# Tuning a nanobody against the protein component of ribonuclease P

The target is the ribonuclease P protein component from an Oscillospiraceae bacterium: MKRYISIKENKDFKRLYFRGKSFVDPCFVMYVAKGKKGKTRIGITAGKKIGCAVCRNRAKRLIRAAFSSLANRITPGYDFIFVARIRMLEKKSYTIAEGMEKHLRAAGVWCEIPSD

The starting binder is a nanobody: QVQLVESGGGLVQPGGSLRLSCAASGRDFSYLTINWVRQPPGKGLEWVSGISGTSGEKTYADSVEGRFTIIRDNDKKMVYLQMTSLKTEDTAVYYCAKGPAELDLSFLKYEGQGTQVTVSS

The site combines a helix bearing target Tyr17 and Phe18, strands carrying Lys21 through Val24, Thr45 and Val83, and a loop residue, Arg85. At the start, binder Tyr31, Thr54 and Ser55 lie along the Lys21–Val24 strand, while binder Pro100, Phe107 and Lys109 meet the helix. Binder Leu103 rests on target Thr45 and Val83, and binder Glu57 and Glu102 both form salt bridges with target Arg85.

Residues are numbered sequentially along each chain, not by an antibody scheme. Every complex here is a model, and every binding outcome is a prediction drawn from those models rather than a measurement.

## 1. Phe107→Leu

Phe107→Leu scores below the starting design, our first baseline. The phenylalanine lies against target Tyr17, whereas the leucine mutant cannot be placed reliably. Losing a broad contact between aromatic rings may be the cause.

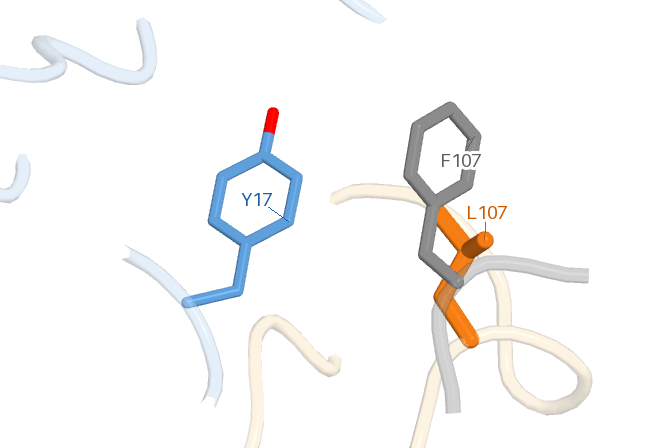
Phe107→Leu beside target Tyr17, with the old side chain in gray, the new one in orange and target residues in blue. Throughout, dashed lines are the polar contacts of just the one model drawn; the text counts only contacts that most of the models share.

## 2. Leu103→Val

The calculation disfavors Leu103→Val. Leucine reaches target Thr45 and Val83, and the model gives no dependable arrangement for valine. Both are hydrophobic, but valine is shorter and branches nearer the backbone, so it may fall short of that surface.

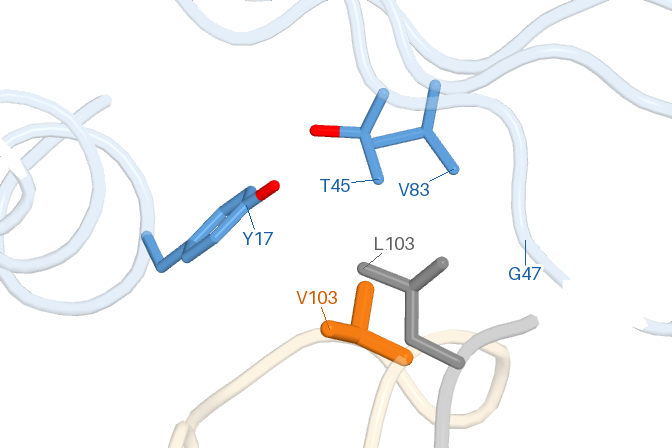
Leu103→Val with target Tyr17, Thr45, Gly47 and Val83.

## 3. Tyr31→Phe

Swapping binder Tyr31→Phe leaves the ranking about level, and the baseline stays. The ring still leans on target Lys21. A backbone hydrogen bond to target Ser22 drops out, while binder Pro100 picks up contact with the target's own Tyr31. The binder's hydroxyl appears dispensable.

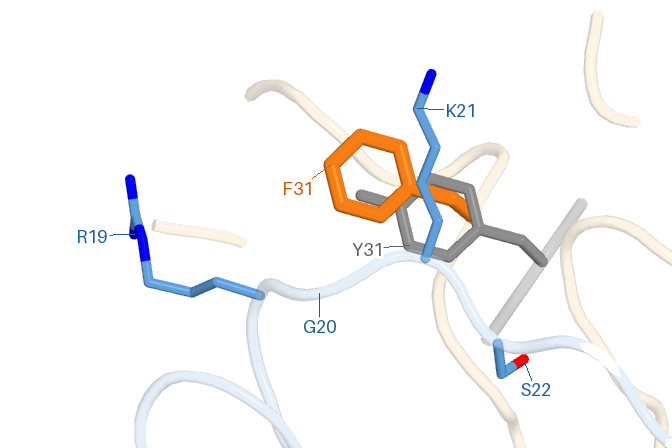
Binder Tyr31→Phe with target Arg19, Gly20, Lys21 and Ser22.

## 4. Pro100→Tyr

The Pro100→Tyr mutant is a poorer predicted binder. Proline sits against target Tyr17, but the tyrosine's placement is uncertain. Proline is compact and restricts its backbone, and this part of CDR3, the nanobody's third binding loop, may need either property.

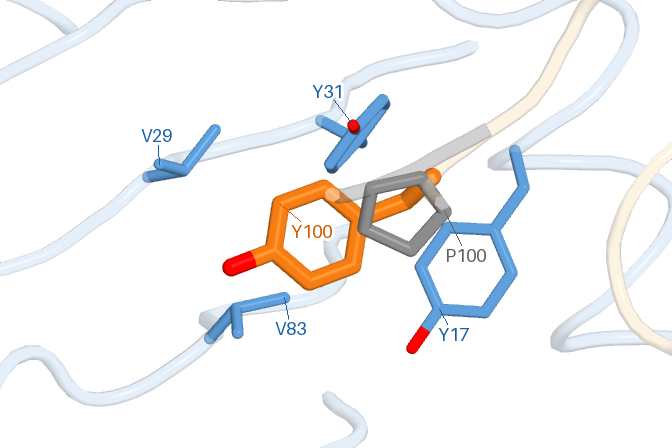
Pro100→Tyr among target Tyr17, Val29, Tyr31 and Val83.

## 5. Pro100→Phe

Pro100→Phe ranks worse than the baseline. Again, no trustworthy arrangement replaces proline's contact with target Tyr17. Since phenylalanine lacks tyrosine's hydroxyl, the shared problem is more likely bulk or lost rigidity.

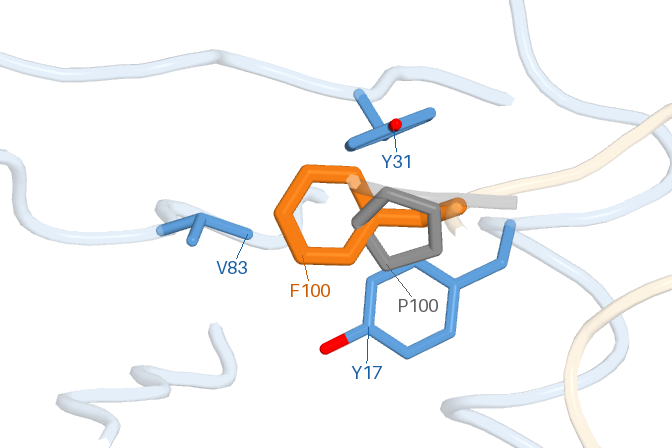
Pro100→Phe with target Tyr17, Tyr31 and Val83.

## 6. Glu57→Asp

Glu57→Asp is predicted to impair binding severely. Glutamate pairs with target Arg85, and the model cannot settle the aspartate mutant with confidence. Aspartate keeps the charge but is one carbon shorter, suggesting that the salt bridge depends on reach.

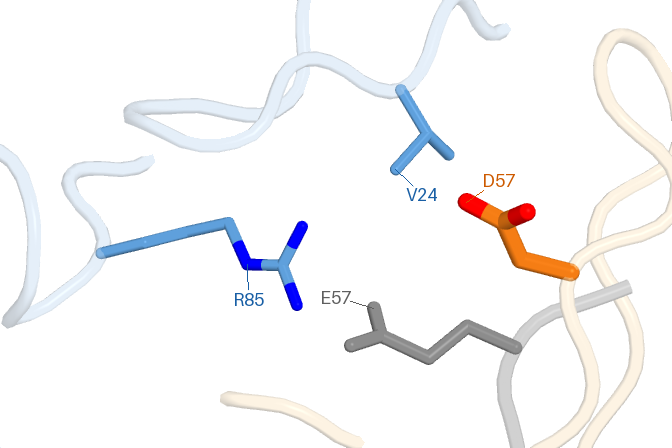
Glu57→Asp near target Val24 and Arg85.

## 7. Thr33→Ile

Thr33→Ile scores far above the starting design and becomes the new baseline. Threonine only grazes target Ser22 and Tyr31, while isoleucine sits firmly against Ser22. Other contacts form too: binder Tyr31 with target Phe23, binder Ser52 with target Val24, and binder Pro100 with target Tyr31.

Isoleucine keeps threonine's branched shape but trades the hydroxyl for a larger, nonpolar ethyl group. It plausibly fills a gap over the strands and helps its neighbors settle.

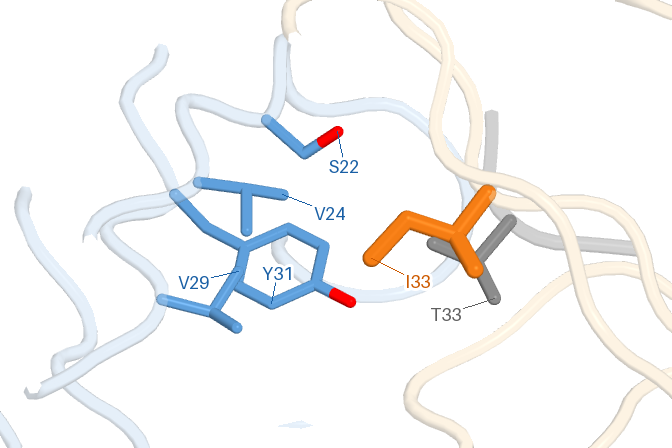
Thr33→Ile with target Ser22, Val24, Val29 and Tyr31.

## 8. Glu57→Gln

On the Ile33 baseline, Glu57→Gln is strongly disfavored by the calculation. The salt bridge to target Arg85 gives way to an uncertain placement. Glutamine has glutamate's length without its charge, so together with the aspartate mutant it suggests that this position needs both.

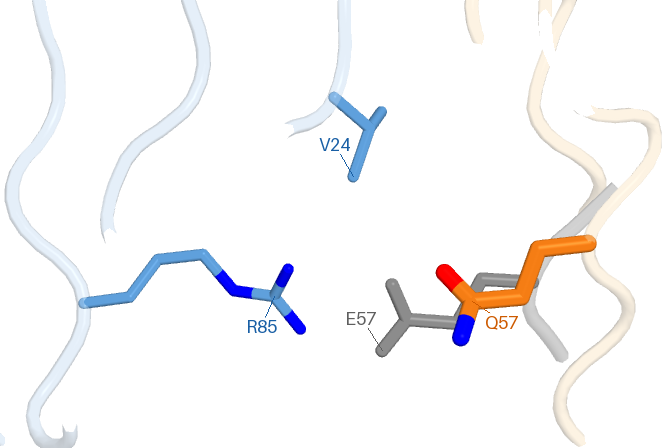
Glu57→Gln near target Val24 and Arg85.

## 9. Pro100→Trp

Pro100→Trp ranks far worse. Proline nestles against target Tyr17 and Tyr31, whereas tryptophan meets Val29 instead. Binder Ala101 loses a backbone hydrogen bond to target Lys49, and binder Glu102 stops packing against target Arg85. The large ring seems to disturb the adjoining loop.

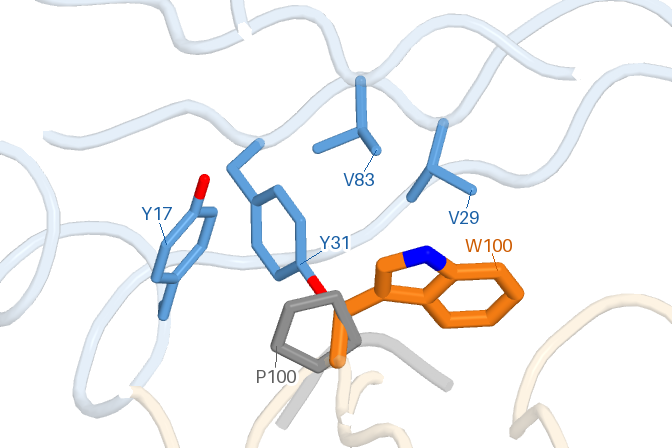
Pro100→Trp among target Tyr17, Val29, Tyr31 and Val83.

## 10. Pro100→Phe with Ile33

Retried alongside Ile33, Pro100→Phe makes a much poorer predicted binder. The ring reaches target Val29, Val83 and Arg85 but gives up target Tyr17 and Tyr31. Binder Ala101 and Glu102 suffer the same losses as with tryptophan, and binder Leu103 leaves target Tyr17. The new contacts apparently cannot repay that disruption.

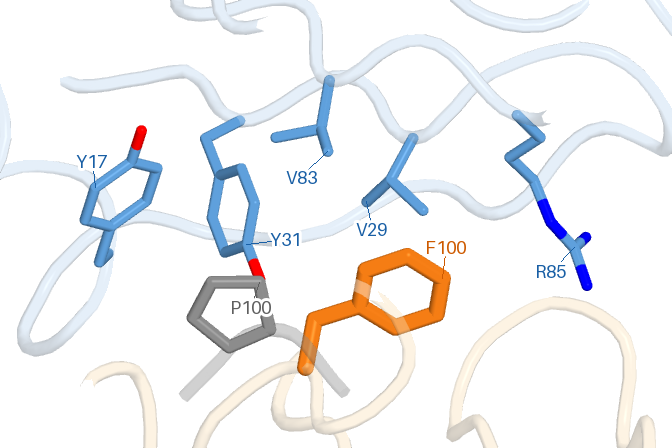
Pro100→Phe with target Tyr17, Val29, Tyr31, Val83 and Arg85.

## 11. Leu105→Pro

Leu105→Pro is predicted to improve binding, and it joins Ile33 in the baseline. Neither residue has a lasting contact with the target, yet the interface shifts. Binder Ile33 gains target Val24, and binder Pro100 and Glu102 both gain target Val83. Meanwhile, binder Thr54, Leu103 and Phe107 lose their packing against target Phe23, Val83 and Tyr17, respectively.

Proline may steer CDR3 toward a shape that suits the site, though these mixed changes do not establish a cause.

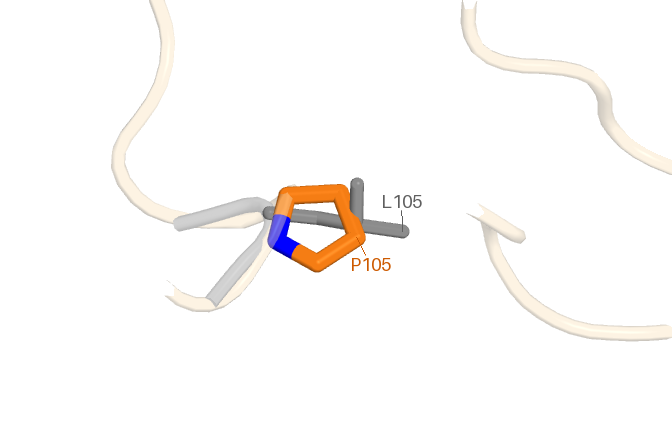
Leu105→Pro, with no target residue close enough to be drawn.

## 12. Asp104→Pro

Asp104→Pro scores about the same as the baseline and is not kept. Neither aspartate nor proline engages the target consistently. Any benefit from stiffening this loop seems to depend on the exact position.

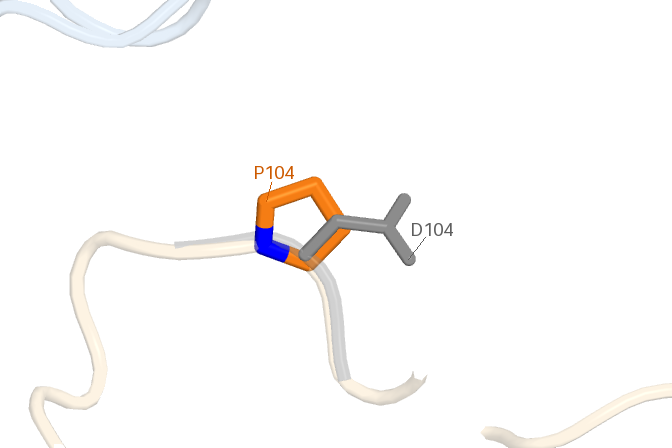
Asp104→Pro, with no target residue near enough to show.

## 13. Lys109→Asp

With Lys109→Asp, the design ranks worse. Both side chains touch target Phe18, so the contacts alone do not explain the drop. Lysine's long carbon chain and positive charge may suit an aromatic ring better than a short carboxylate does.

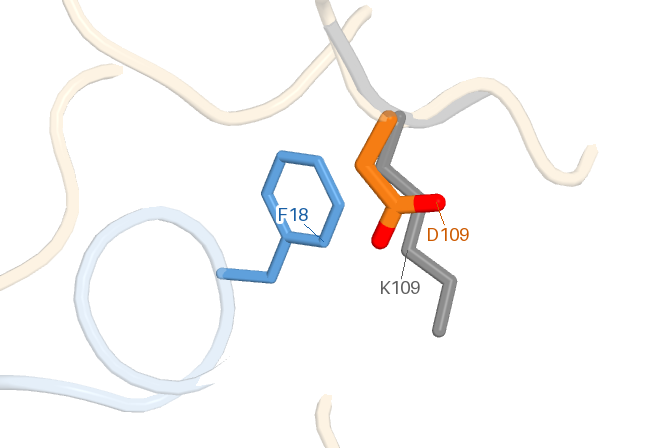
Lys109→Asp beside target Phe18.

## 14. Pro100→Leu

Pro100→Leu scores far below the baseline. Leucine keeps target Val83 and adds Val29, but loses target Tyr17 and Tyr31. Binder Ile33 comes off target Val24, and binder Glu102 no longer packs against target Val83 or Arg85, although binder Phe107 gains target Lys14.

The trouble therefore extends beyond aromatic replacements. Every residue tried here is both larger than proline and freer in its backbone, so size and rigidity remain entangled.

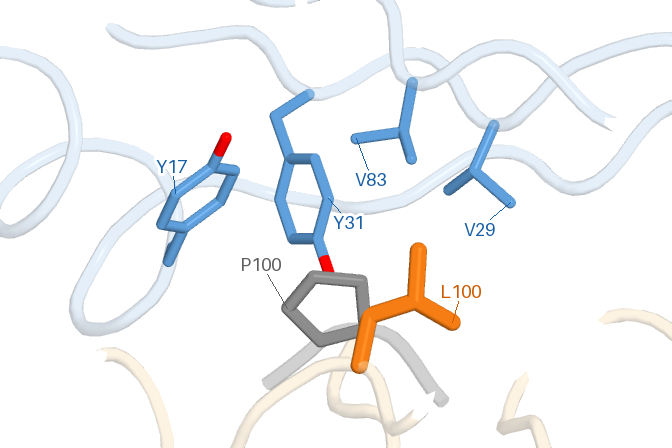
Pro100→Leu among target Tyr17, Val29, Tyr31 and Val83.

## 15. Thr54→Leu

The calculation is essentially indifferent to Thr54→Leu, so threonine stays. In this baseline it only brushes target Ser22, Phe23 and Val24. Leucine makes a fuller, hydrophobic contact with Phe23, showing that an added contact need not lift the ranking.

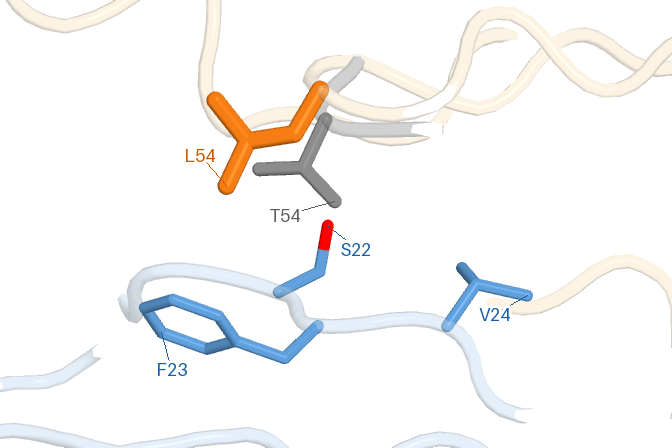
Thr54→Leu along target Ser22, Phe23 and Val24.

## 16. Phe107→Tyr

Phe107→Tyr ranks roughly even with the baseline and is not carried forward. Either ring merely skims target Phe18, while binder Thr54 regains target Phe23. Position 107 is now peripheral, which may be why an added hydroxyl matters little.

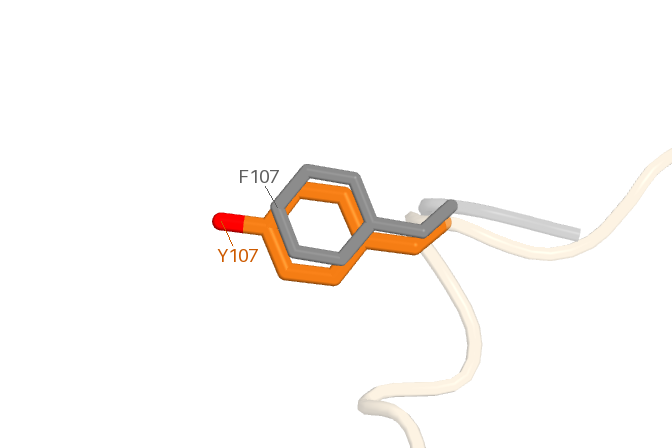
Phe107→Tyr, with no target residue close enough to appear.

## 17. Lys109→Trp

Lys109→Trp is disfavored by the calculation. Tryptophan retains the contact with target Phe18, and binder Leu103 replaces binder Glu102 against target Val83. With both a small acid and a large aromatic ranking below lysine, its positive charge or flexibility may be what counts.

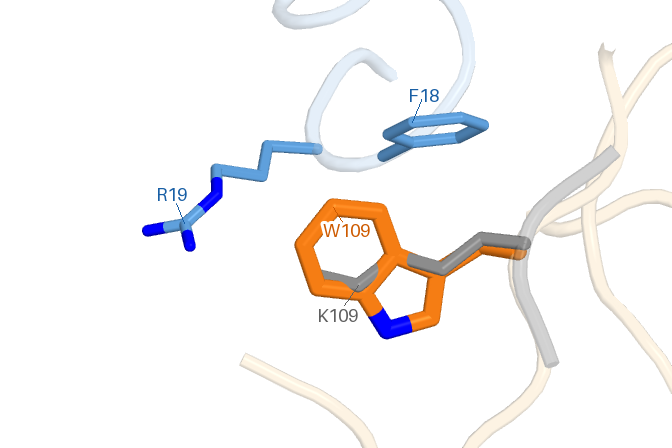
Lys109→Trp beside target Phe18 and Arg19.

## The final design

The best design carries Thr33→Ile and Leu105→Pro. It ranks far better than the start, and its interface is predicted with moderate confidence.

Its sequence is: QVQLVESGGGLVQPGGSLRLSCAASGRDFSYLIINWVRQPPGKGLEWVSGISGTSGEKTYADSVEGRFTIIRDNDKKMVYLQMTSLKTEDTAVYYCAKGPAELDPSFLKYEGQGTQVTVSS

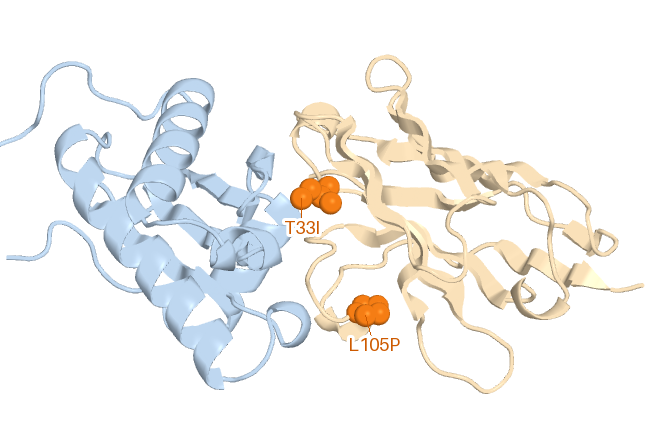
The final complex, with the target in pale blue, the binder in pale orange and the side chains that differ from the start as orange spheres.

## What this target wants from a binder

Along the target's Lys21–Val24 strand, the predictions favor a branched, nonpolar isoleucine at binder position 33. It is accompanied by binder Ser52 and an aromatic ring at binder position 31, where tyrosine and phenylalanine fare alike. Target Arg85 pairs with binder Glu57 and Glu102, and position 57 appears to need both glutamate's charge and its length.

In CDR3, the predictions favor a compact Pro100 against target Tyr17, Tyr31 and Val83, plus Pro105, which probably acts through loop shape. Binder Leu103 and Lys109 cover the helix at target Tyr17 and Phe18, respectively.

The swaps to avoid are those that enlarge position 100, shorten or neutralize Glu57, or put an acid or a bulky ring at 109. Trimming Leu103 to valine or Phe107 to leucine is also disfavored, at least in the starting design. Proline at 104, leucine at 54 and tyrosine at 107 are tolerated but bring no predicted gain.